# Substitutions in a nanobody against a Brucella RapZ domain protein

The starting design is a 120-residue nanobody that sits against a RapZ C-terminal domain-containing protein from Brucella, pairing its CDR3 with a target strand while its framework rests on a neighbouring helix. Nothing here was measured in an experiment: structures and binding effects alike are computational predictions.

Target sequence, possibly a single domain of the protein: MGLVMYKIMSFGFKYSRPRDIAVIDVRDMRNPHNNMRLRPLTGKDKAVQEFVRKDAQYEQIFDSAAHKLNETGSLAFGCLGGRHRSVAMAELLAAYLRSRGQEVLVIHRELGRFNSPIS

Starting design: EVQLAESGGGLVEPGGSLRLSCAASGRPVSSMIMGWGRQAPGKQRELVATINTAGVTKYVDSVKGRFTISRDNAKNTVYLQMNSLKPEDTAVYYCNALWTNSEGTLVSSWGQGTQVTVSS

Predicted complex (target, then binder):
Amino acid sequence: MGLVMYKIMSFGFKYSRPRDIAVIDVRDMRNPHNNMRLRPLTGKDKAVQEFVRKDAQYEQIFDSAAHKLNETGSLAFGCLGGRHRSVAMAELLAAYLRSRGQEVLVIHRELGRFNSPIS
Amino acid sequence: EVQLAESGGGLVEPGGSLRLSCAASGRPVSSMIMGWGRQAPGKQRELVATINTAGVTKYVDSVKGRFTISRDNAKNTVYLQMNSLKPEDTAVYYCNALWTNSEGTLVSSWGQGTQVTVSS
């Protein structure tokens, strides 16, 4: 077993799709934005991660993602806004890999995004 | 685009059997990970059975030994044989598909659902 730096990205499909990286579309998972308590949070918050972990497709998507990541070394989760589902999936997969001693770089593309008012 | 149409739901007595069907279009069922989920009133939807492209099946503990997922590639259809039905199996059952599209993106879809009611 060698040292491997995995890369996991989250992004929003309402923005441009990342290139040259395997993409996993999680928009068909339940949307935390429809939950008033989760809406102001992000996928870095444990409450959002727990909501996502309980989704019917979670284990199937997680297993497919882990397999793809092992094959390619990198992947990107996408949801509509890039703040809840994709971020949560990236954090959960990264946590799993780190618990097994793997090095993981996580990039949440949309979490640094903000709208400046035009004045 | 993959479309999924479920059928075969109905009213059945405890201990009875039903077979659900999911007709898929747009892609061969053998090229997708297919599954059945269910949602009971007031509960979250849960996947109960899956069959991957290699034909390997998985089940949740609550249905193991009672439910069987299978596929018929010629009819492009996936089935859920449900035996020894219990009142707690009452739910809307949904077909599920997971596949890699022409852009190389892993995507998924749910069907519209079919009602299964187990009561005396």

Residues are numbered sequentially along each chain, not by an antibody scheme.

In CDR3, L106 forms backbone hydrogen bonds with target V23 and D25 and lies against target I24. Binder T105 and V107 flank it, and both E103 and T105 hydrogen bond to R17 in a target loop. Binder I33, L47, N96 and L98 gather around Q60 on the target helix, while binder K58 forms a salt bridge with target D63. Binder S108 hydrogen bonds to target D28 and Q57, and framework residues Q44, R45 and W110 cover a target patch made of R30, A56 and Q57.

## L98F+E103I

It would seem that L98F+E103I leaves predicted affinity far lower than in the starting design. Before the change, L98 rests on target Q60 and E103 has a backbone hydrogen bond with target R17. Afterward, the nanobody cannot be placed reliably. The phenyl ring may crowd the helix, but either substitution could be responsible.

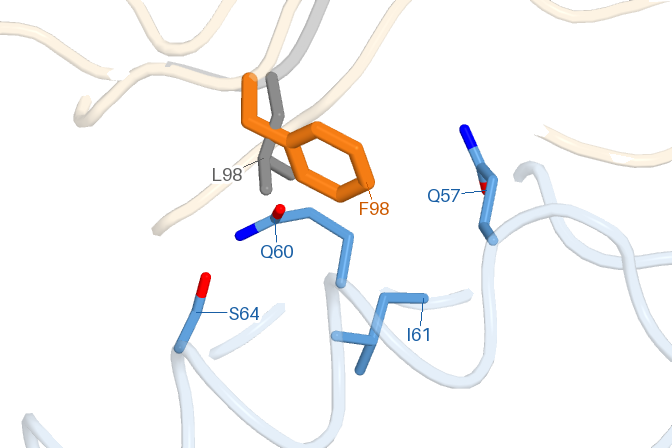
Binder L98F with target Q57, Q60, I61 and S64, showing the old side chain in gray, the new one in orange and target residues in blue. The close-ups each come from a single predicted structure, whose polar contacts are dashed; only those that persist from model to model count as bonds in the text.

## N96Y+T105F

Honestly, the N96Y+T105F design looks like a wash in the predictions. Y96 hydrogen bonds to target Q57, where N96 reached Q60. F105 lies against target F13, R17 and V23, but neither it nor binder E103 keeps a hydrogen bond to R17. Added packing may offset lost polar contacts, and the starting design stays.

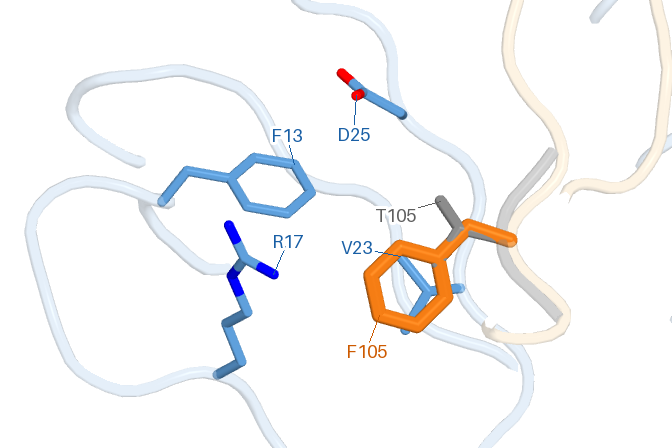
Binder T105F with target F13, R17, V23 and D25.

## T105S

As a result of T105S, predicted affinity decreases. Serine keeps the hydrogen bond to target R17 and the contact with V23, but no longer covers D25. Threonine's methyl group probably supplies useful packing against the strand.

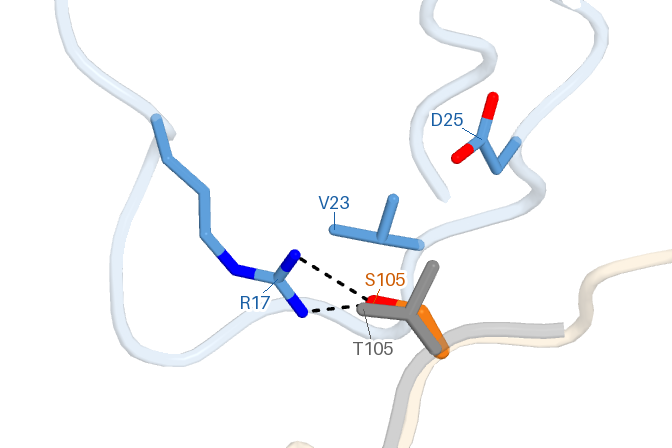
Binder T105S with target R17, V23 and D25.

## I33Y+V107T

The I33Y+V107T pair severely compromises modelled affinity. I33, in CDR1, originally touches target Q60, and V107 touches target D25. The new design has no dependable binding arrangement, so its contacts cannot explain the loss or separate the substitutions.

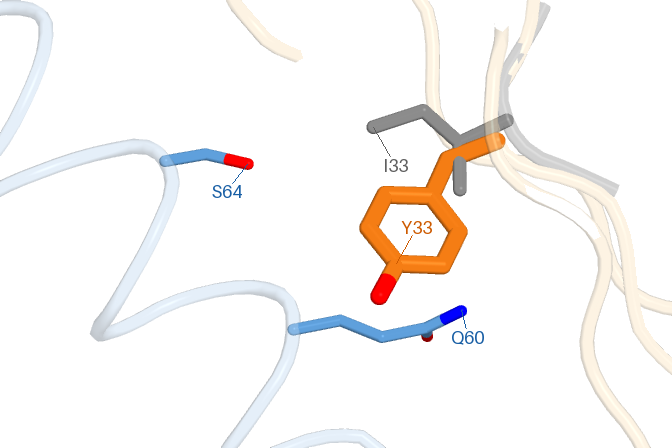
Binder I33Y with target Q60 and S64.

## I33N

Next to the starting design, the I33N variant is predicted to bind better. Isoleucine rests against target Q60, whereas asparagine only grazes Q60 and S64. A polar side chain may suit this polar helix face better than a hydrocarbon does. I33N becomes the best design so far.

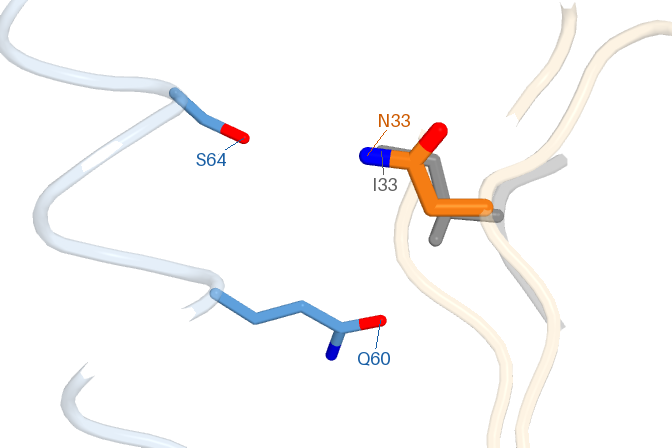
Binder I33N with target Q60 and S64.

## L106K+S108P

L106K+S108P would seem to leave computed affinity much lower. L106 supplies the strand pairing and S108 the hydrogen bonds to target D28 and Q57; with both replaced, no convincing complex emerges. Lysine brings a charge beside nonpolar target I24, while proline removes a hydroxyl and restricts the backbone. Either could unseat CDR3.

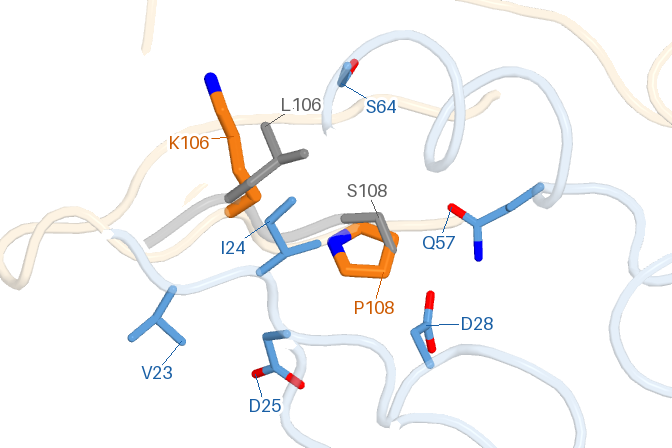
Binder L106K+S108P, laid onto the earlier design's pose, with target V23, I24, D25, D28, Q57 and S64.

## T53V+W99Y

The T53V+W99Y design looks like a step backward in the predictions. Neither position 53 in CDR2 nor 99 in CDR3 touches the target consistently, before or after. Elsewhere, binder R45 and W110 lose contact with target A56, and N96 loses a hydrogen bond that it makes to target Q57 in the I33N design. The effect is presumably indirect.

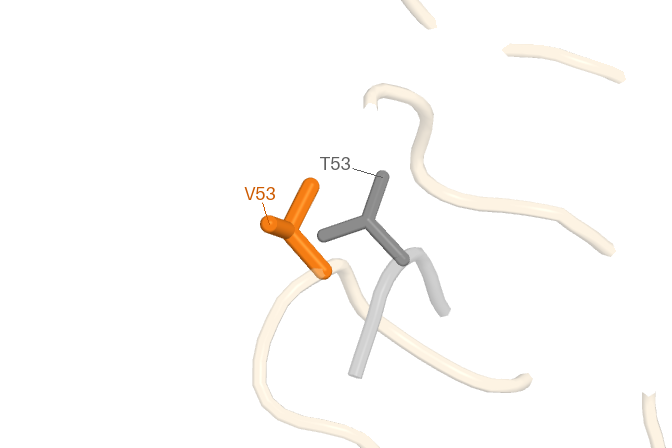
Binder T53V, with no target residue close enough to draw.

## L106I+V107T

With L106I+V107T, expected affinity increases. I106 preserves the backbone pairing and the contact with target I24, and also reaches target K68. T107 only brushes target D25, which valine covered, and binder S108 loses its hydrogen bond to target D28. Isoleucine's branching near the backbone favors a strand shape, which may help along with the added packing. Both substitutions join I33N in the best design so far.

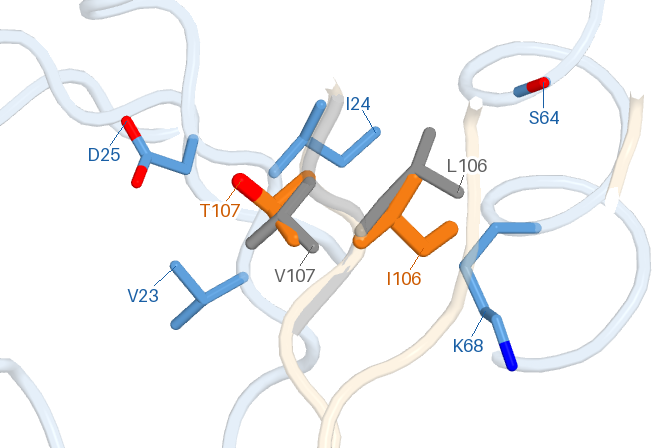
Binder L106I+V107T with target V23, I24, D25, S64 and K68.

## E103F+T107N

The E103F+T107N pair sharply reduces predicted affinity. In the best design so far, E103 has a salt bridge as well as a backbone hydrogen bond with target R17, and T107 skims target D25. The variant's placement is uncertain. Phenylalanine cannot supply the charge pairing, a plausible cost, though T107N may contribute.

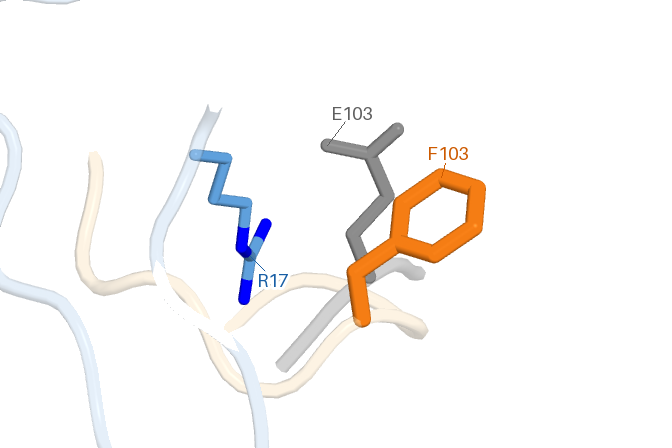
Binder E103F with target R17.

## L98M+I106V

Next to the best design so far, L98M+I106V is predicted to bind worse. Methionine touches target Q60 and I61, just as leucine does. The shorter V106 keeps the strand pairing but misses target K68. Binder S108 regains its bond to target D28, while N96 loses target Q60 and T105 loses target D25. Reduced reach at 106 may matter, but it is not tested alone.

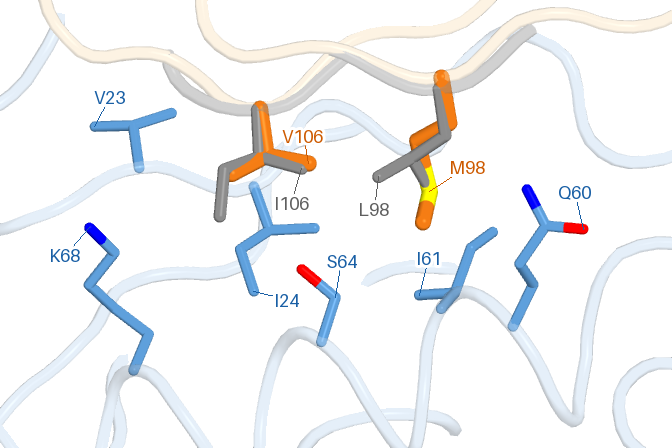
Binder L98M+I106V with target V23, I24, Q60, I61, S64 and K68.

## L98D+S108T

It would seem that L98D+S108T leaves modelled affinity far lower. L98 had covered target Q60 and I61, and S108 had bonded to target Q57; now no trustworthy complex forms. A carboxylate beside nonpolar I61 could be costly, as could extra bulk at binder position 108.

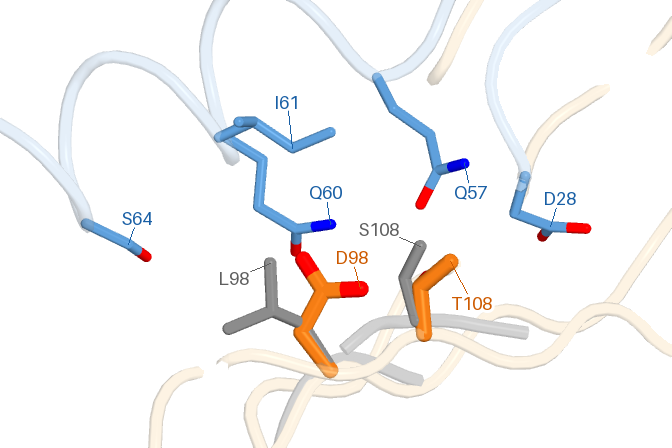
Binder L98D+S108T, laid onto the earlier design's pose, with target D28, Q57, Q60, I61 and S64.

## T105N

Honestly, T105N looks like a large step backward in predicted binding. Asparagine keeps the hydrogen bond to target R17 and the contact with V23 but loses D25, and the salt bridge from binder E103 to R17 disappears. As with serine, the hydrogen bond alone appears unable to replace threonine's fit.

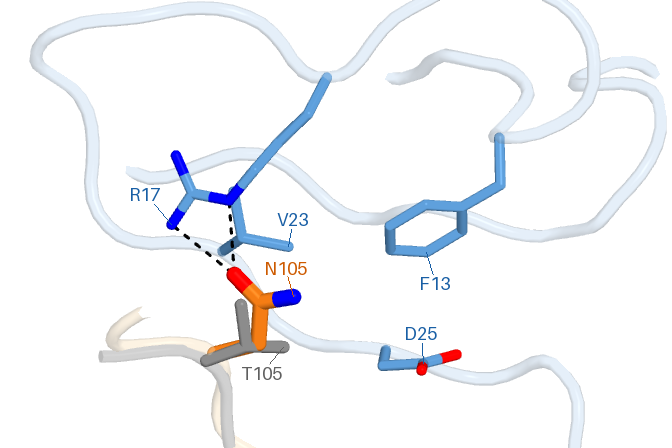
Binder T105N with target F13, R17, V23 and D25.

## S108G

As a result of S108G, computed affinity falls steeply. Serine's hydrogen bond to target Q57 gives way to faint contact with D28 and Q57, and binder N96 also loses its bond to Q57. Removing the hydroxyl may undo a small polar network, and glycine may loosen the loop.

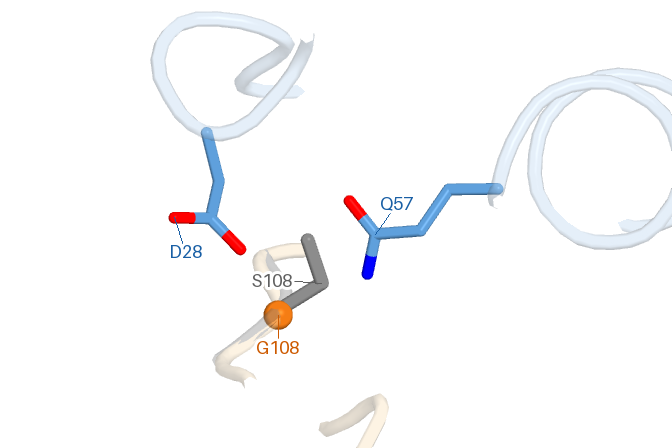
Binder S108G with target D28 and Q57.

## N33Q+T107D

The N33Q+T107D pair badly compromises predicted affinity. N33 lightly touches target Q60 and S64, as T107 does target D25, but the variant cannot be positioned with confidence. Repulsion between binder D107 and target D25 is a reasonable guess, though the longer Q33 cannot be cleared.

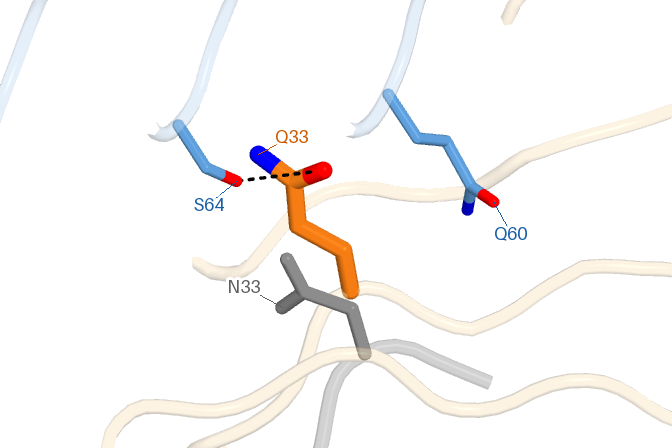
Binder N33Q with target Q60 and S64.

## T105Q+S108L

Compared with the best design so far, T105Q+S108L is expected to bind far worse. Small hydroxyl residues that bond to target R17 and Q57 give way to longer side chains, and no reliable arrangement is found. Crowding is possible at either site.

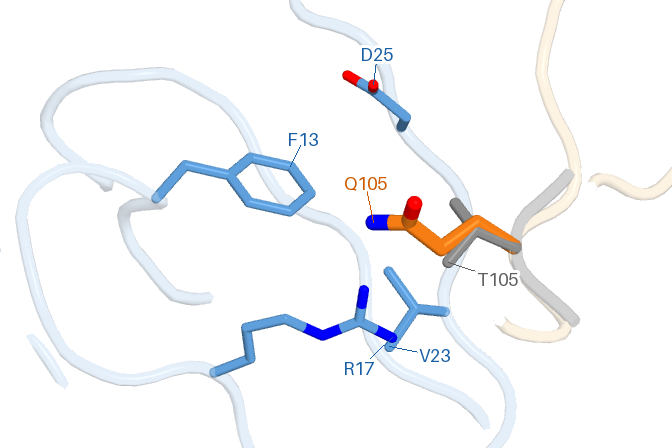
Binder T105Q with target F13, R17, V23 and D25.

## N33G

N33G appears to leave predicted affinity much lower. Glycine still grazes target Q60 but not S64. Binder L47 gains contact with target Q57 and K58 forms a salt bridge with target E59, while binder R45, N96 and T105 lose their links to target A56, Q60 and D25, respectively. Such scattered changes suggest that position 33 influences how the whole nanobody sits.

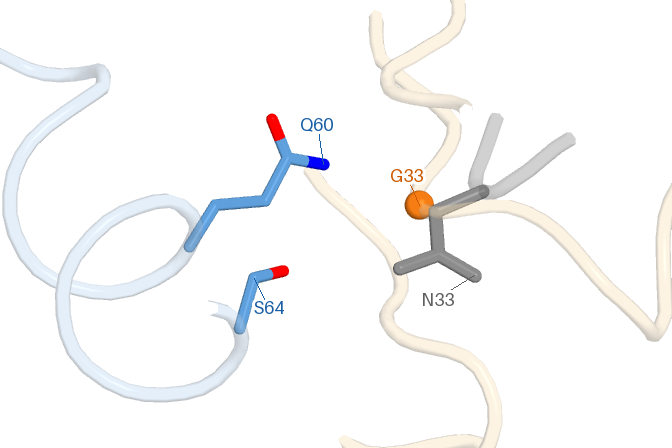
Binder N33G with target Q60 and S64.

## S108H

The S108H design looks like a major step backward in the predictions. Histidine keeps serine's hydrogen bond to target Q57, adds one to Q60 and presses against Q57 and I61. Binder K58 recovers its starting salt bridge with target D63, and W110 bonds to target D28. However, N96 loses target Q57 and W110 loses target A56. These contacts do not explain so large a loss; the ring may fit only with strain.

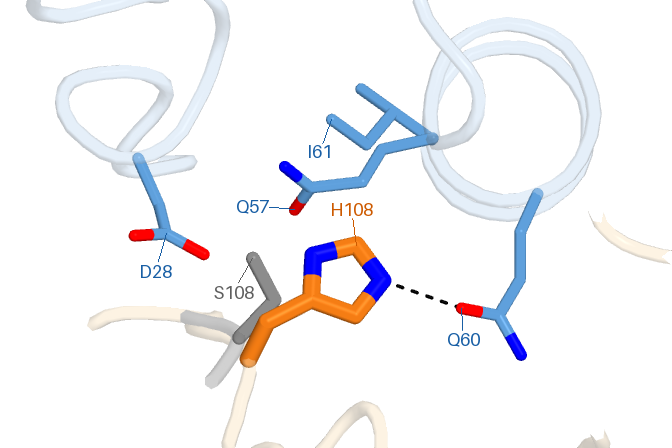
Binder S108H with target D28, Q57, Q60 and I61.

## N33Y+T53V

As a result of N33Y+T53V, predicted affinity increases. Where asparagine only grazed the helix, Y33 lies against target Q60, makes a backbone hydrogen bond with it and hydrogen bonds to target D63. Position 53 still has no consistent contact. Binder K58 pairs with target D63, L47 gains target Q57, and S108 switches its bond from target Q57 to D28. Binder N96 loses its bond to Q57, and E103 its salt bridge to target R17.

Tyrosine's reach along the helix is a plausible explanation, but neither substitution is isolated. Each also appears in an earlier design that fares worse, so context seems to matter. Both are carried forward.

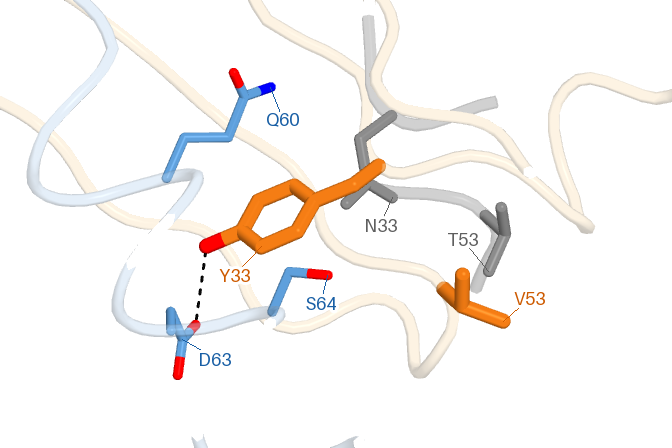
Binder N33Y+T53V with target Q60, D63 and S64.

## I106L

The I106L substitution compromises modelled affinity. Restoring leucine keeps the backbone pairing and the contact with target I24 but gives up K68, and binder L47 loses target Q57. This single reversal supports isoleucine's own contribution, probably through packing that neither leucine nor valine reproduces.

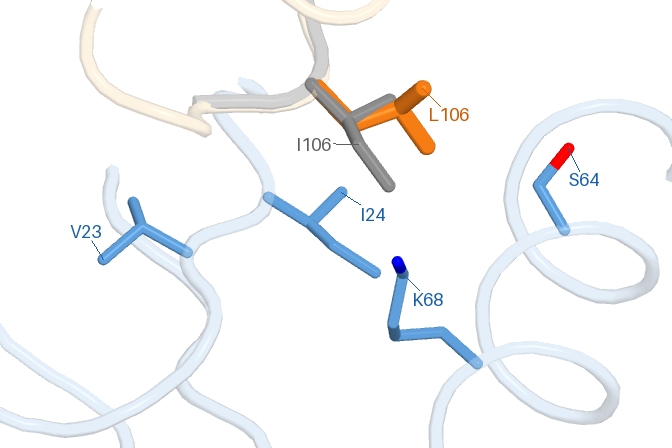
Binder I106L with target V23, I24, S64 and K68.

## I33Y+T53V+L106I+V107T

The best design overall carries I33Y+T53V+L106I+V107T relative to the start. It is predicted to bind far better than the starting design, and its interface is modelled with confidence.

Final design: EVQLAESGGGLVEPGGSLRLSCAASGRPVSSMYMGWGRQAPGKQRELVATINVAGVTKYVDSVKGRFTISRDNAKNTVYLQMNSLKPEDTAVYYCNALWTNSEGTITSSWGQGTQVTVSS

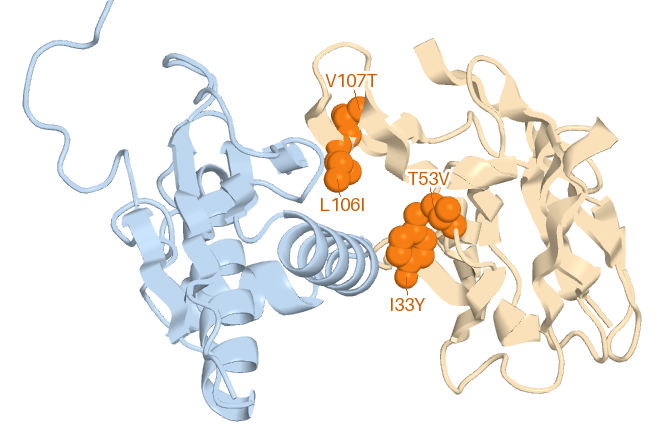
The whole final complex, with the target in pale blue, the binder in pale orange and side chains that differ from the start as orange spheres.

## What this target wants from a binder

Along the target strand, the predictions favor a CDR3 that pairs its backbone with V23 and D25, with isoleucine at binder position 106 to reach target I24 and K68. At binder 105 they favor threonine, which combines packing with a hydrogen bond to target R17, over serine or asparagine. Phenylalanine there breaks even alongside N96Y. Binder E103 is worth keeping near R17, although it is only ever replaced in paired substitutions.

Along the helix, the favored design places binder L47 and L98 as nonpolar supports around target Q60, N96 as its hydrogen bond partner, W110 against target Q57 and positive K58 opposite target D63. Binder position 33 does best with a side chain capable of hydrogen bonding: asparagine or, in the final combination with V53, tyrosine. Binder 108 favors the small hydroxyl side chain of serine beside target D28 and Q57.

The predictions argue against glycine at binder 33 or 108 and histidine at 108. More tentatively, since these come in pairs, they disfavor other replacements at 108 and the charged residues tried at 98, 106 and 107.